# Mutations in a minibinder against a Bacillales decarboxylase

The site on 2-oxo-4-hydroxy-4-carboxy-5-ureidoimidazoline decarboxylase from Bacillales posed a problem of mixed chemistry. Its largely helical surface set tryptophan, methionine and phenylalanine among arginines and acidic residues, so a binder had to cover nonpolar patches without stranding polar groups away from water.

Target sequence: MISDLNSINELNKVEFIEKLGWVYEHSPWIAERSWEYKPFISLEDLKQKMEVVVQNASLSEQLQLIKSHPDLAARIDMAEASVKEQSAAGLNSLSPDEYEEFHALNNQYKEKFGFPFIFAVRGSDKAVIKAEMKRRIGLDQANELKEAIKQIHLIASHRLSDFIN

Starting minibinder, 72 residues: QSLNFGSIADLIDLFEVKIVPLVYRQKVKPDPETREKLKEILDMLKGWRDNTKNENAIKYFNWYIKEIEAVL

Binding was never measured; all structures and outcomes here were computed predictions. Each mutant was made from, and compared with, the best design so far, called the reference.

1. Modeling suggested that, with Y24F and Y60T together, the binder lost affinity for the target. In the starting design, binder Tyr24 on helix 1 lay against target Trp22, while Tyr60 on helix 3 covered target Pro70, Ala74 and Met78. The mutant could not be placed reliably, and the cost of removing a hydroxyl at one position could not be separated from that of removing a ring at the other.

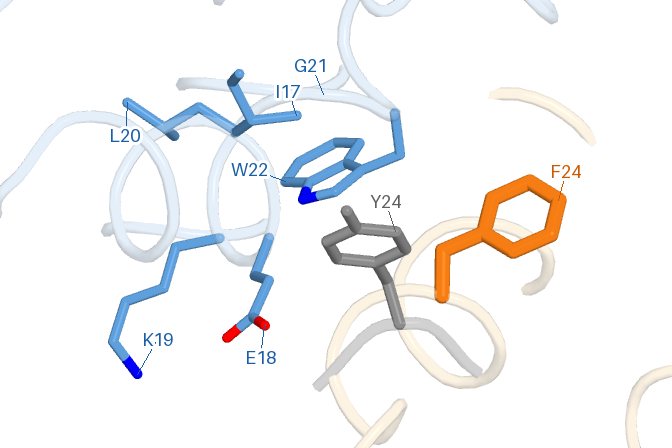
Y24F, overlaid on the earlier design's pose near target Glu18, Lys19 and Trp22, with the old side chain gray, the new one orange and target residues blue. The close-ups each come from a single predicted structure, whose polar contacts are dashed; the text follows the consensus of the predictions, so the two can differ.

2. The F15I mutation seemed to hurt predicted binding. Binder Phe15, on helix 1, had rested against target Met78, and no dependable pose emerged with isoleucine. Aromatic rings pair well with methionine sulfur, and a shorter, branched side chain probably made a poor substitute. The starting design remained the reference.

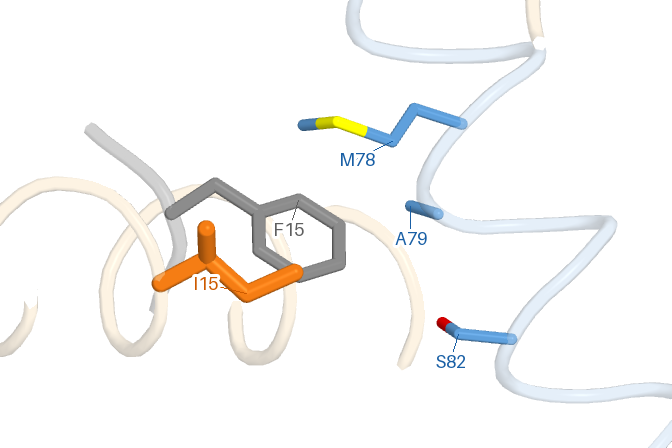
F15I beside target Met78, Ala79 and Ser82.

3. The binder received Y24Q, and the computed outcome was a large improvement. Where tyrosine had simply leaned on target Trp22, glutamine kept that contact, reached target Phe163 and hydrogen-bonded to the backbone of target Glu18 and Lys19. Its flexible amide apparently satisfied main-chain groups that an aromatic ring could not. Elsewhere, binder Pro21 picked up target Asp162, and binder Asn56 let go of target Ala74. This mutant became the reference.

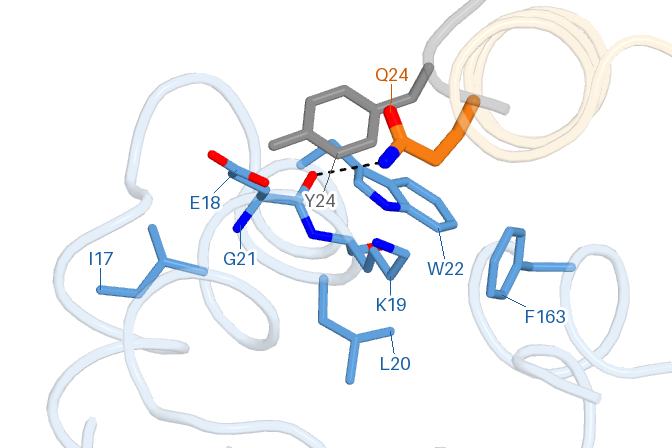
Y24Q among target Glu18, Lys19, Trp22 and Phe163.

4. Benchmarked against the new reference, the A9V mutant ranked far lower for predicted binding. Binder Ala9, on helix 1, touched target Asp125, and valine added target Val121 and Ile129. However, binder Ile8 lost target Ser93, and binder Val28 lost target Lys19. The extra bulk may have nudged the helix out of place, and valine also favors helices less than alanine does.

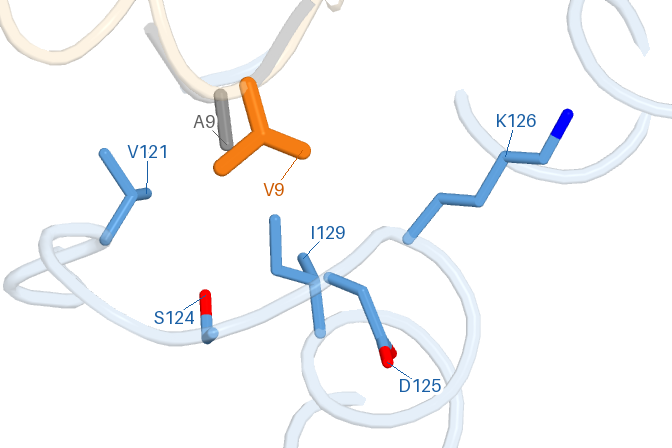
A9V near target Val121, Asp125 and Ile129.

5. Upon I8V, the models suggested, the binder lost much of its affinity. Ile8, on binder helix 1, had spanned target Ala79, Ser93 and Leu94, whereas valine touched only Ala79. Being one carbon smaller, it apparently fell short of the target loop carrying the other residues.

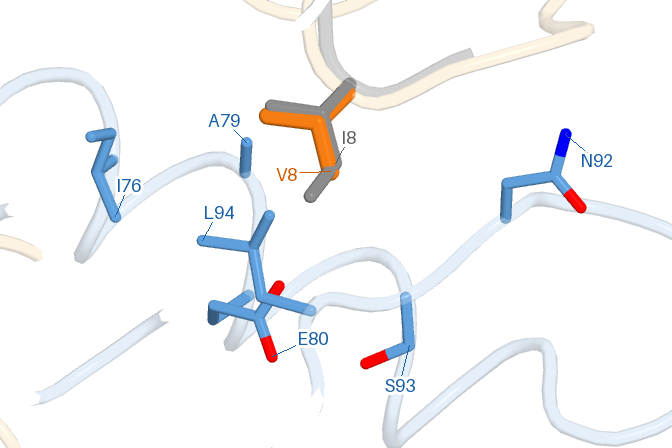
I8V with target Ala79, Ser93 and Leu94.

6. The I12T mutation appeared to hurt modeled binding badly. On binder helix 1, both isoleucine and threonine contacted target Arg75 and Val121, so the contacts alone did not explain the drop. Threonine may have buried less nonpolar surface while bringing in a hydroxyl that was costly to take out of water.

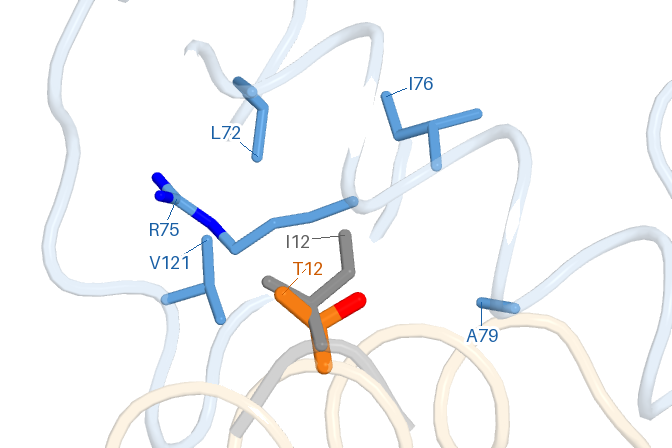
I12T beside target Arg75, Ile76 and Val121.

7. P21F and Y64L were made together, and the predicted result was a steep decline. Binder Pro21, in helix 1, had sat among target Trp22, Arg159, Asp162 and Phe163, and binder Tyr64, in helix 3, against target Met78. The mutant's placement was uncertain. Phenylalanine could have crowded the first site, or leucine could have left the methionine less well covered.

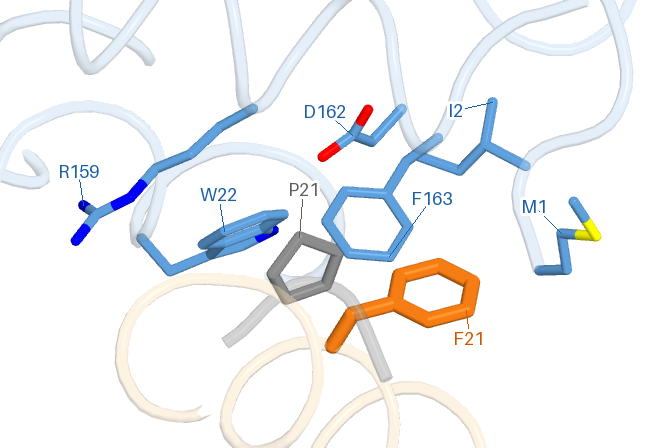
P21F among target Trp22, Arg159, Asp162 and Phe163.

8. Compared with the reference, the mutant carrying F15I and N51D ranked far lower for computed binding. Binder Phe15 had contacted target Met78, and Asn51 on binder helix 2 had hydrogen-bonded to target Glu85. No trustworthy complex was obtained. F15I had already been unfavorable alone, and aspartate may have added to the trouble by replacing a hydrogen-bond donor with a negative charge beside a glutamate.

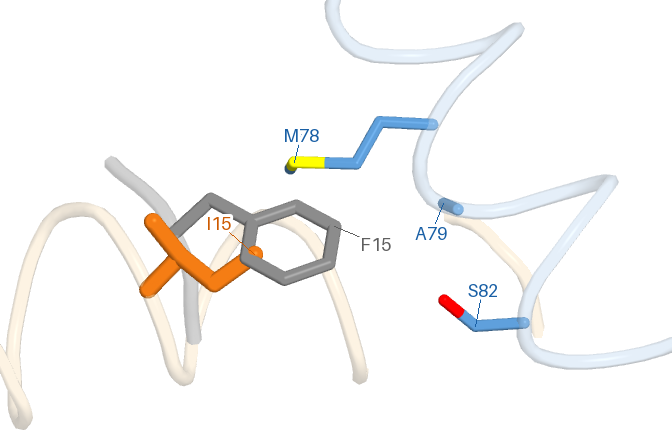
F15I, from the mutant also carrying N51D, near target Met78, Ala79 and Ser82.

9. Modeling indicated that V20I with W48R cost the binder a great deal of affinity. Val20 on binder helix 1 had touched target Trp22, and Trp48 on binder helix 2 had lain across target Ser82 and Glu85. Arginine could in principle pair with that glutamate, but there was no convincing pose to support the idea. Either the missing indole or the added bulk at position 20 might have been responsible.

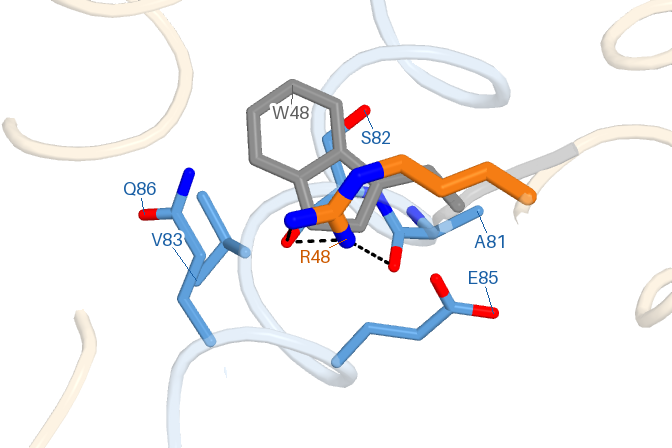
W48R beside target Ser82, Glu85 and Gln86.

10. The combination of F15Y and W48F seemed to hurt in the predictions. Binder Tyr15 kept target Met78 and added a hydrogen bond to target Ser82, while binder Phe48 retained target Ser82 and Glu85 and reached Gln86. Binder Asn56 regained target Ala74, but binder Ile8 lost target Ser93. With the interface mostly preserved, the contacts offered no clear reason for the decline.

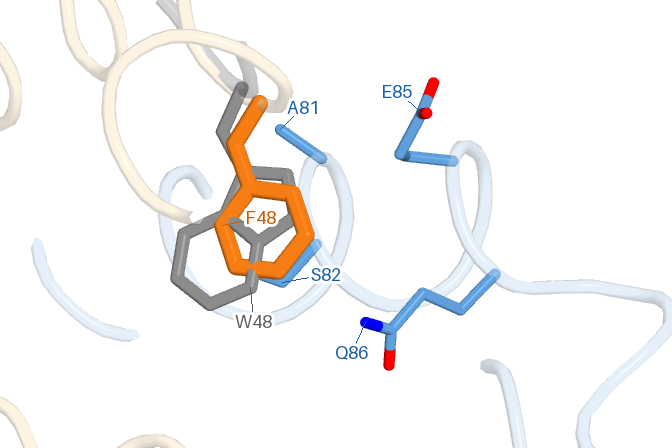
W48F with target Ala81, Ser82, Glu85 and Gln86.

11. W48L and A57G were introduced, and expected binding fell sharply. Binder Trp48 had covered target Ser82 and Glu85, and Ala57 on binder helix 3 had nestled against target Asp77 and Met78. The model could not settle the mutant on the target with confidence. Both mutations removed packing surface, and glycine may also have loosened helix 3.

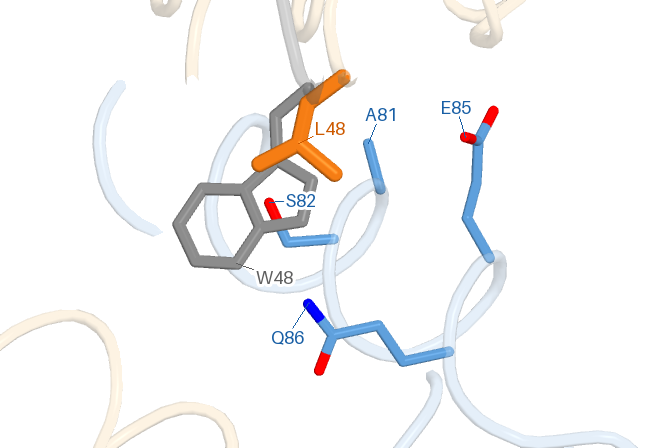
W48L near target Ala81, Ser82 and Glu85.

12. Set against the reference, the E16M mutant ranked much lower for predicted binding. Glu16, on binder helix 1, had formed a salt bridge with target Arg75, touched target Ile155 and made a backbone hydrogen bond with target Arg159. Methionine gave no reliable pose. It offered similar length without the carboxylate, which suggested that this position needed a polar tip.

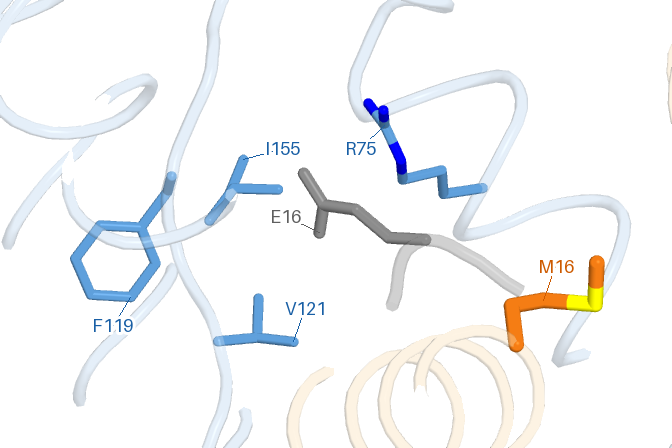
E16M, overlaid on the earlier design's pose, with target Arg75, Phe119, Val121 and Ile155.

13. Modeling suggested that, upon E16D, the binder suffered a large loss of affinity. Aspartate preserved the salt bridge to target Arg75 and the backbone hydrogen bond with target Arg159, but no longer packed against Arg75 or Ile155. Contacts shifted along helix 1: among other changes, binder Lys18 gained a salt bridge to target Asp162, while binder Leu11 and Val20 lost target Ser82 and Trp22, respectively. Charge was evidently not enough without the reach of the longer side chain.

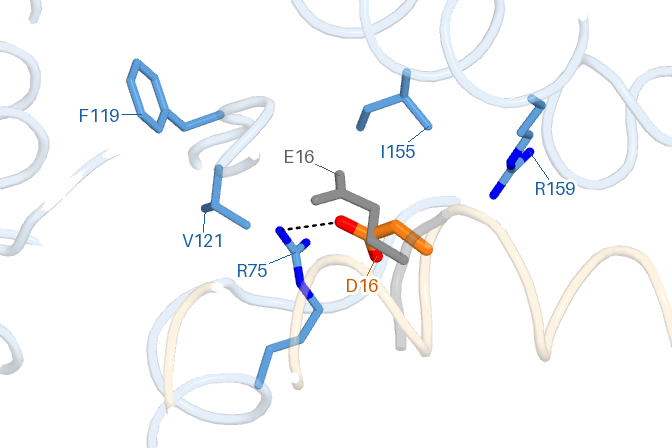
E16D among target Arg75, Ile155 and Arg159.

14. The V17L mutation looked very harmful to computed binding. Binder Val17, on helix 1, had fitted against target His158 and Arg159, and the leucine mutant had no well-defined position on the target. Since both residues are hydrophobic, the likelier problem was leucine's greater size and different shape.

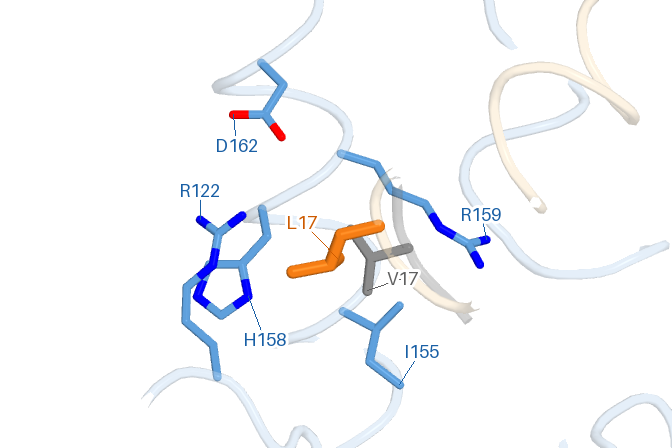
V17L beside target His158, Arg159 and Asp162.

15. G6Y was made in a binder loop, and the modeled outcome was a decline. Gly6 had only grazed target Gly90, Leu91 and Asn92. Tyr6 made a backbone hydrogen bond with Asn92, and binder Leu11 gained target Val83, but binder Ile8 lost target Ser93. These small exchanges did not account for the result, although the ring seemed to find no packing partner of its own.

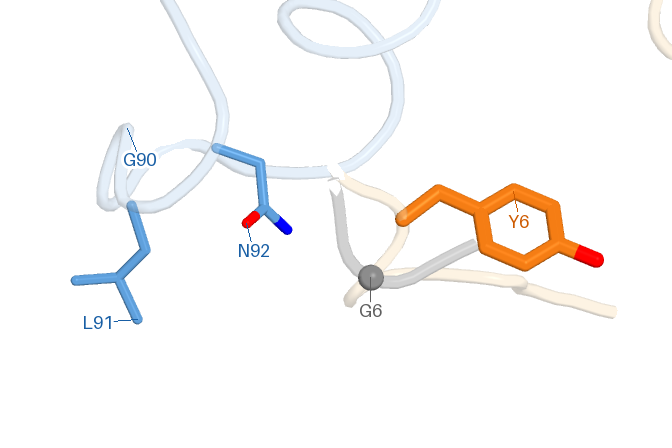
G6Y next to target Gly90, Leu91 and Asn92.

16. Relative to the reference, the mutant with R25N and A57M ranked far lower for expected binding. Arg25, on binder helix 1, had lain on target Phe163 and hydrogen-bonded to the backbone of target Asp162, Phe163 and Asn165. Binder Ala57 had sat against target Asp77 and Met78. The new pose was too uncertain to interpret, but asparagine may have been too short for the first role, or methionine too large for the second.

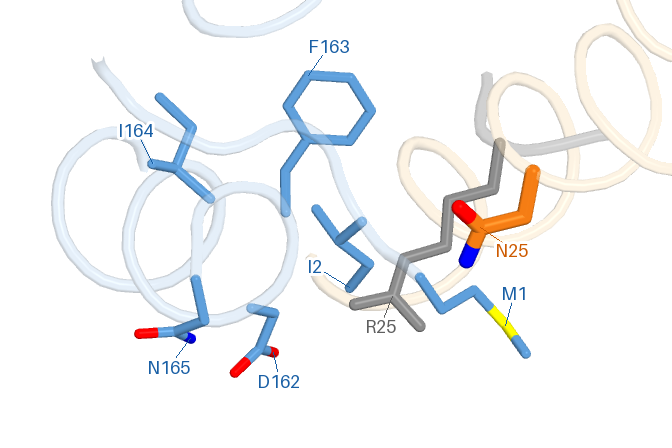
R25N near target Asp162, Phe163 and Asn165.

17. With A57M alone, modeling again pointed to a heavy loss of affinity. No credible complex emerged once methionine replaced the methyl group facing target Asp77 and Met78, probably for lack of room. This mutation was enough to produce a drop like the previous one, leaving the effect of R25N unknown. The reference still carried only Y24Q.

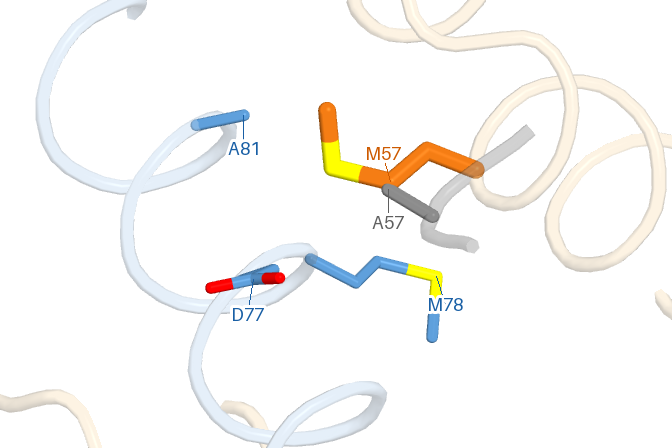
A57M beside target Asp77, Met78 and Ala81.

18. The P21G mutation seemed to help predicted binding. Binder Pro21 had contacted target Trp22, Arg159, Asp162 and Phe163, whereas glycine merely brushed Trp22 and Phe163. Binder Gly6 gained a backbone hydrogen bond with target Asn92 and binder Asn56 regained target Ala74, while binder Ile8 lost target Ser93. Local packing could not explain the gain. Removing proline restores a backbone NH and may have let helix 1 settle with less strain. This mutant became the reference.

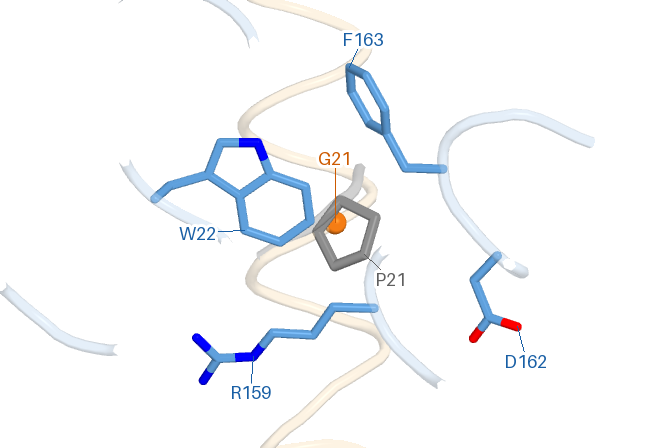
P21G with target Trp22, Arg159, Asp162 and Phe163.

19. E16Q and K29E were added together, and the computed outcome was an improvement. Binder Gln16 gave up glutamate's contact with target Arg75 and hydrogen-bonded to the backbone of target Phe119 and Val121, while keeping the interactions with target Ile155 and Arg159. In a binder loop, Lys29 had lacked a consistent partner, but Glu29 touched target Met1 and hydrogen-bonded to the backbone of target Ile2. Either mutation could have supplied the gain, and both were kept.

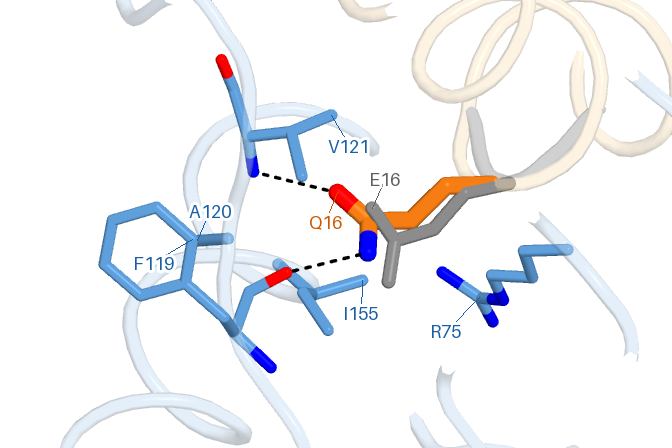
E16Q among target Arg75, Phe119, Val121 and Ile155.

The best design overall carried E16Q, P21G, Y24Q and K29E. It ranked far above the start for predicted binding, and its interface was modeled with confidence.

Final sequence: QSLNFGSIADLIDLFQVKIVGLVQRQKVEPDPETREKLKEILDMLKGWRDNTKNENAIKYFNWYIKEIEAVL

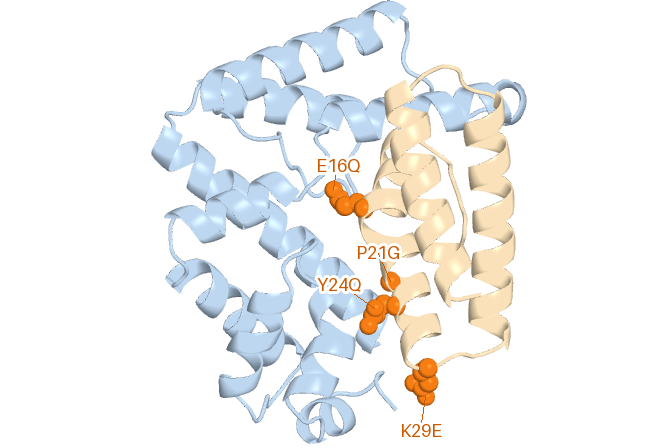
The whole final complex, with the target pale blue, the binder pale orange and the side chains that differ from the start as orange spheres.

The predictions favored a binder whose first helix laid closely fitted hydrophobic residues along the target: Ile8 against target Ala79, Ile12 against target Arg75 and Val121, Phe15 against target Met78, and Val17 against target His158 and Arg159. Binder Tyr60, Phe61 and Tyr64 completed an aromatic cluster around that methionine, and binder Trp48 covered target Ser82 and Glu85, although none of these four was tested alone.

The favored polar side chains were long enough to reach the target's backbone. Glutamine at binder position 24 was the clearest case, with Gln16 and Glu29 supported as a pair and Arg25 retained from the start. Small residues were preferred elsewhere on the binder, with alanine at 9 and 57 and glycine over proline at 21. The predictions argued against adding bulk at 6, 9, 17 or 57, trimming the isoleucines at 8 and 12, removing the ring at 15, or making residue 16 shorter or nonpolar.